User: The target is Altered inheritance of mitochondria protein 19, from Fungi incertae sedis.

Target sequence: MTTENTTQAVLDKLACSPYPSWVVSAMCAFAMPLSLRRLPGVPSFIQTPSFAAIFGGAGYVTSCGDYENGAGIATAWSITYLVLNVNKALRSKRPIPILMLTTVAGNGFIYGQKYFREYFA

Starting minibinder: NELAELLEELIEAAEEKLKKNKGKMSPKKILAAKTIILGLKTILKVVKNGDPEDEEVEELIVEAAYFTVVEPNQ

Predicted complex (target, then binder):
Amino acid sequence: MTTENTTQAVLDKLACSPYPSWVVSAMCAFAMPLSLRRLPGVPSFIQTPSFAAIFGGAGYVTSCGDYENGAGIATAWSITYLVLNVNKALRSKRPIPILMLTTVAGNGFIYGQKYFREYFA
Amino acid sequence: NELAELLEELIEAAEEKLKKNKGKMSPKKILAAKTIILGLKTILKVVKNGDPEDEEVEELIVEAAYFTVVEPNQ
């Protein structure tokens, strides 16, 4: 029980910070050159800067103290990224697209668990 | 197509909530609601078309990025 509460407290603390969203934003920004080189499984050059802007903006909203709206943006677009790119990333069988997919999934989990608990609590 | 029906219901519920509360919402809340709705519509488009790189899907993504960049500058 206590260990689970400690884990939950860390997750809630991360969900109130902009850093997971900004990590994803930076990842998408670094993925732009890879997308330009047409690596298999990396999102298109239109998608990568768009996701970087979305996650950067979500982090900005969170940094302004609006944790609910920032978490909502981050959650929705983490799910969208996964839907758009899960098939391409998994079929590529390359570590970079799969790592990007996993990072976005973790980001969505962090913000989604807090967002949905507060929405239904 | 069960997933498509679920997404349409979620989009309708989110749009209804936005319309009901729009007059009382701060610009950041309106931004978040519009961005979430665009994400749901993007997923719906992919589900119906099966092509995540379709022009309409990418237009929705770019629109969401535009809203996110423009609105946080306030």

Model: All structures and binding effects here are computed predictions, not laboratory measurements.

User: Say whether the binder mutations K28->T, E58->D and P72->V together hurt or help binding.

Model: They are predicted to help, and this mutant becomes the running best. T28 trades the target's C64 for packing against V61 and a hydrogen bond to D66. D58 hydrogen-bonds to target Q47 instead of S44, while V72 stays against target Y60. No single mutation can take the credit.

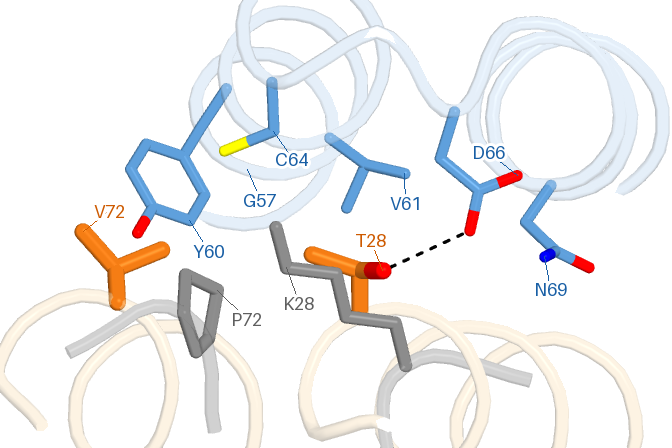
K28->T and P72->V near target Y60, V61 and D66, with old side chains gray, new ones orange and target residues blue. These views use one predicted model apiece and draw its polar contacts as dashes; the description keeps to bonds found in a majority of the models.

User: Do I36->Y and V62->H reduce affinity?

Model: Yes, predicted affinity falls sharply. I36 lies against target G72 and A76, whereas tyrosine keeps only A76. Position 62 grazes the target either way. The ring may be too bulky for such close helix packing.

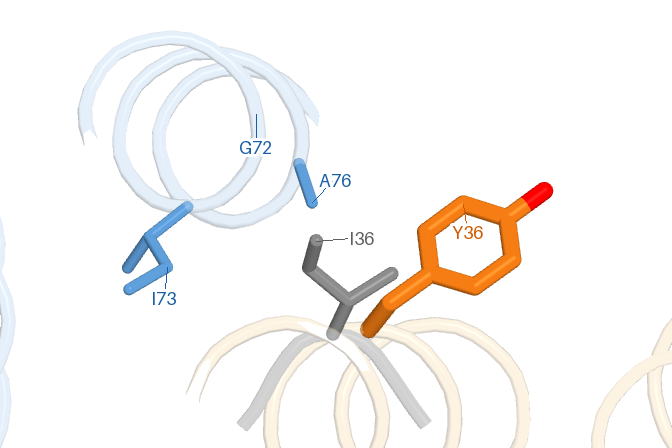
I36->Y beside target G72, I73 and A76.

User: Does the T28->L mutant bind less or more avidly than the running best?

Model: Less avidly, by prediction. Leucine only brushes target V61, D66 and N69. It lacks the hydroxyl that bonds threonine to D66, which probably explains the decline.

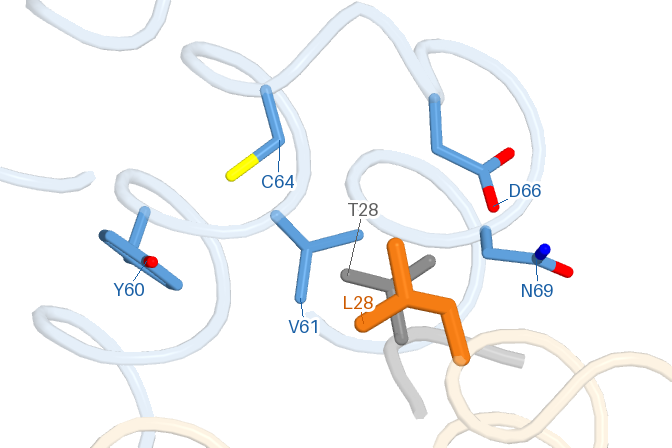
T28->L near target V61, D66 and N69.

User: Would I43->W, V46->A and T68->F likely compromise the binder's hold?

Model: Yes, the expected hold is far weaker. Beforehand, I43 meets target T80 and V83, V46 meets target V83, and T68 meets target G57. The mutant cannot be placed reliably, so crowding by the large rings is only a guess.

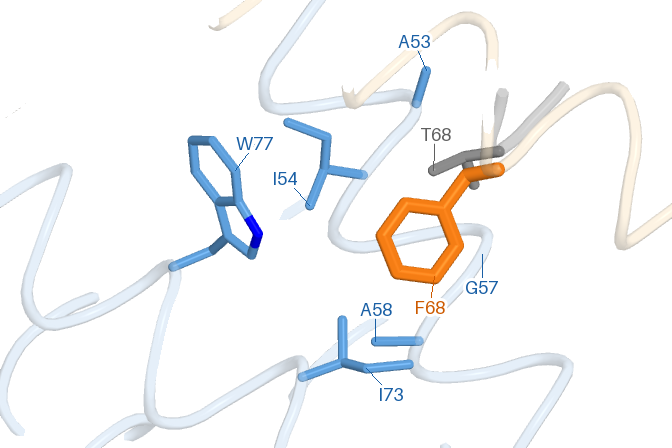
T68->F with target A53, I54 and G57.

User: Is the mutant with L40->F, I43->A and A64->G an improvement?

Model: Yes, a predicted improvement, and the new running best. L40 has no consistent partner, but F40 reaches target A76, Y115 and F116, a hydrophobic patch suited to an aromatic ring. A43 keeps target T80 and releases V83, while G64 retains little contact with target I54 and W77. Elsewhere, binder K29 forms a salt bridge with target D66 as T28 loses its hydrogen bond.

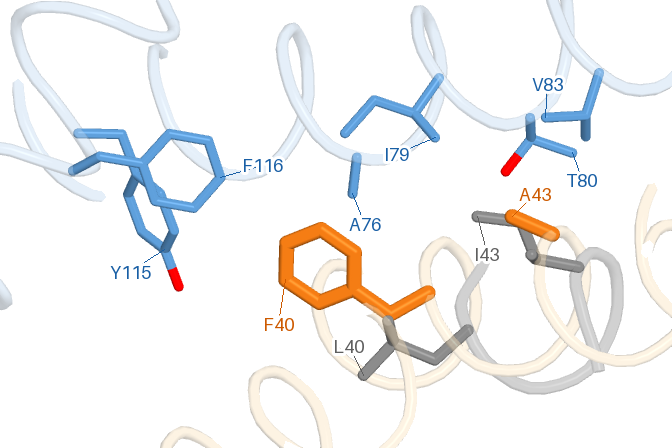
I43->A and L40->F with target A76, T80, Y115 and F116.

User: Do G39->N, V46->A and V72->A hurt or help?

Model: They hurt predicted binding badly, leaving the binder's placement uncertain. In the running best, G39's backbone hydrogen-bonds to target T80, and the two valines cover target V83, L84 and Y60. Asparagine may not fit where glycine does, or the alanines may sacrifice too much packing.

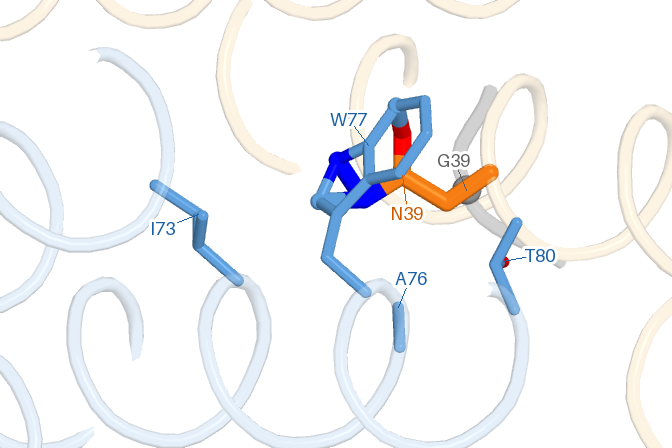
G39->N near target A76, W77 and T80.

User: Does L3->A reduce affinity?

Model: No, modelled affinity seems steady, and the running best stands. L3, in the binder's first helix, only skims target V83, so alanine presumably gives up little by losing that touch.

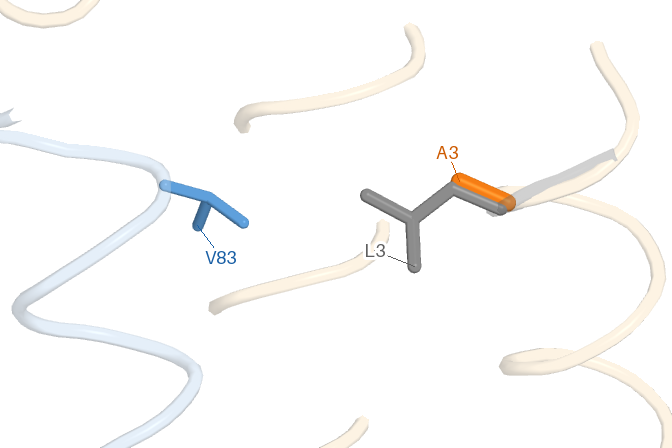
L3->A beside target V83.

User: Does the reversal A43->I bind less or more avidly?

Model: Less avidly, in the prediction. Isoleucine adds target I79 to T80, but binder V47 loses target V83. The larger side chain may prop the helices apart, suggesting that alanine contributes to the earlier gain.

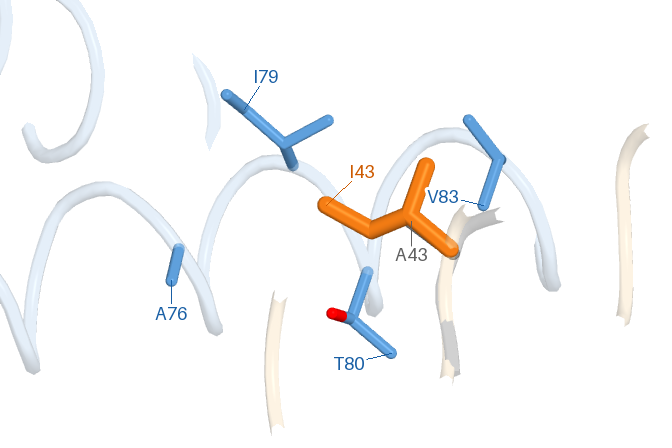
A43->I with target I79, T80 and V83.

User: Would K29->R compromise the hold?

Model: Unlikely; the computed hold is about the same, and K29 stays. Either positively charged side chain forms the salt bridge with target D66.

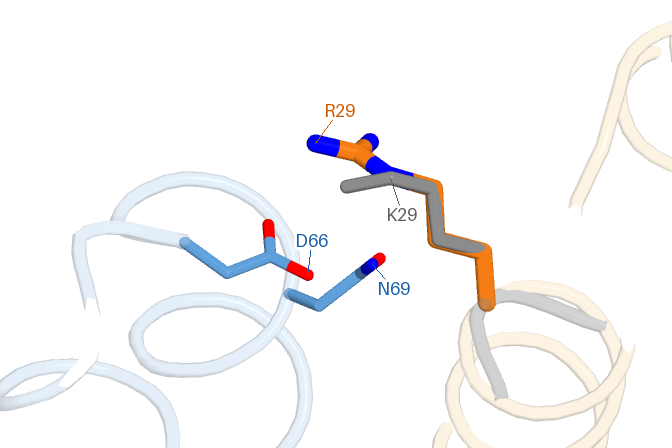
K29->R near target D66 and N69.

User: Is L38->Y an improvement on the running best?

Model: No, a predicted step backward. Leucine rests against target W77, while tyrosine hardly engages it. The rigid, more polar ring apparently fits that spot less well.

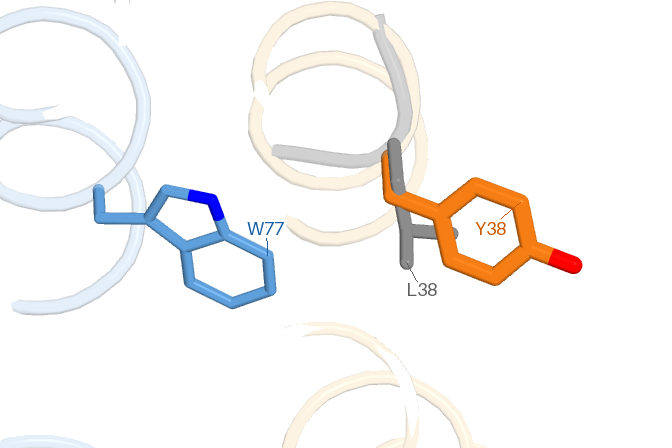
L38->Y beside target W77.

User: Say whether L7->Q, K17->R and T68->S hurt or help.

Model: They are predicted to hurt. Position 7 loses a faint touch on target I79, and position 17 stays marginal to target Y119. Serine loosens threonine's packing against target I54 and G57. Binder K29 also loses its salt bridge, so the cause is unresolved.

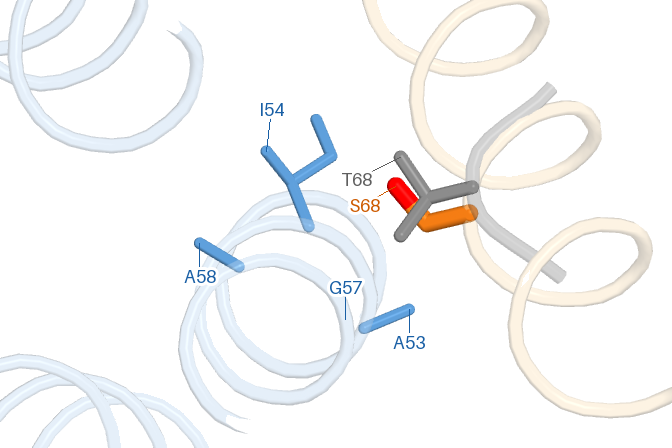
T68->S with target A53, I54 and G57.

User: Do F40->Y, A43->F and I61->V reduce affinity?

Model: Yes, predicted affinity drops steeply. Y40 keeps target A76 but loses Y115 and F116, F43 shifts from target T80 to I79 and V83, and V61 loses target Q47. A hydroxyl in a hydrophobic patch and added bulk at 43 are both plausible causes.

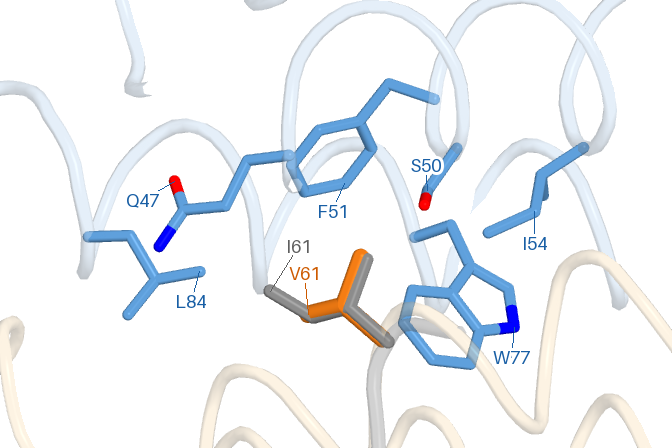
I61->V near target Q47, F51 and W77.

User: Does the T68->A mutant bind less or more avidly?

Model: More avidly, by prediction, making it the running best. Alanine sits lightly by target A53, I54 and G57, where threonine presses on the latter two, and binder I36 gains target N69. A small nonpolar residue may suit this surface. Serine makes similar contacts, but is polar and comes with other mutations.

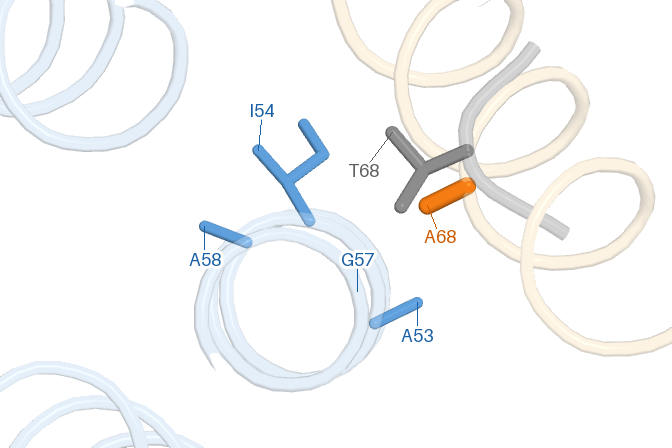
T68->A with target A53, I54 and G57.

User: Would L38->Y, V46->I and V72->M compromise the hold?

Model: Yes, the modelled hold weakens. Binder I46 keeps target V83 and L84, and M72 adds target G57 to Y60, but Y38 again slips from target W77. Since L38->Y is unfavorable alone, it is the likeliest cause.

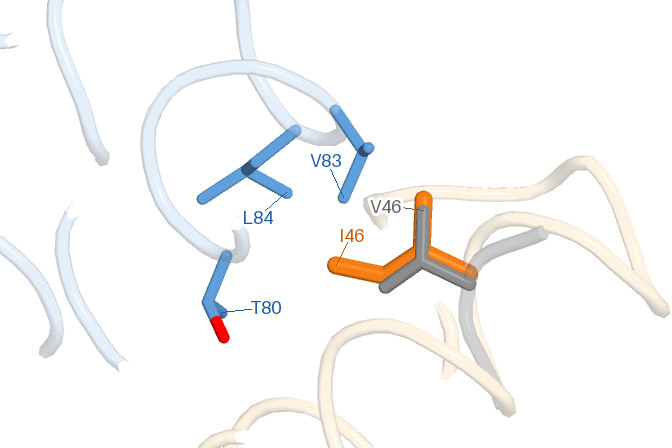
V46->I near target T80, V83 and L84.

User: Is the mutant with A13->S and D58->K an improvement?

Model: Yes, a predicted improvement, and both mutations carry forward. Position 13 stays against target Y119. K58 exchanges the hydrogen bond to target Q47 for packing against target I46, which lysine's long hydrocarbon stem allows. Binder I61 moves from target Q47, F51 and W77 to L84, and A68 settles on target A53. These trades do not clearly explain the gain.

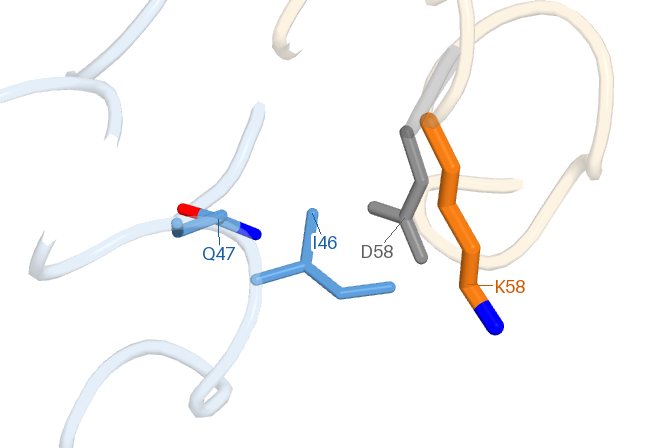
D58->K beside target I46 and Q47.

User: Do L3->A, V62->L and E71->A hurt or help?

Model: They hurt predicted binding. L62 packs more firmly than valine against target I46, but A71 loses glancing contacts with target G57, V61 and I73. A3 again loses target V83; its earlier neutral result points toward the other two mutations.

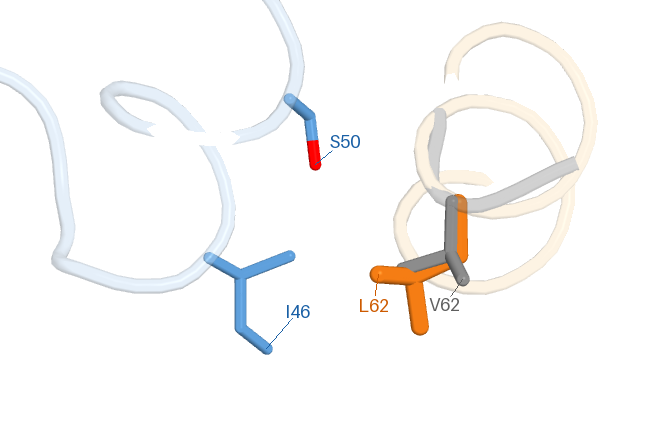
V62->L near target I46 and S50.

User: Which design is best overall, and what does this target want?

Model: The best carries A13->S, K28->T, L40->F, I43->A, E58->K, A64->G, T68->A and P72->V, and is predicted to bind far better than the start.

Final sequence: NELAELLEELIESAEEKLKKNKGKMSPTKILAAKTIILGFKTALKVVKNGDPEDEEVKELIVEGAYFAVVEVNQ

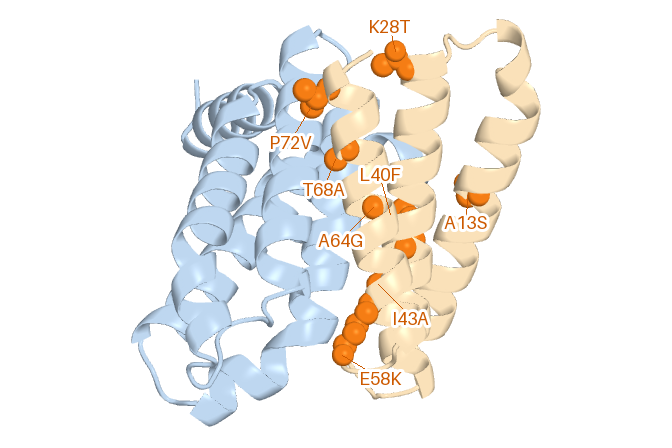
The final complex, with the target pale blue, the binder pale orange and side chains that differ from the start as orange spheres.

The predictions favor a binder whose second helix lies closely along the target from N69 to L84. That means small residues at binder positions 39 and 43 against target T80, aliphatic ones at 36, 38 and 46, and phenylalanine at 40 toward target A76 and Y115. Lysine or arginine at 29 pairs with target D66. On the third helix, they favor alanine at 68, with valine at 72 against target Y60. The preferences at 36, 39, 40, 46 and 72 are less certain because they rest on combined mutations.

The clearest things to avoid are tyrosine at 38, isoleucine at 43 and leucine at 28 where threonine can bond to target D66. Large rings at 36, 43 or 68 appear only in combinations predicted to bind far worse.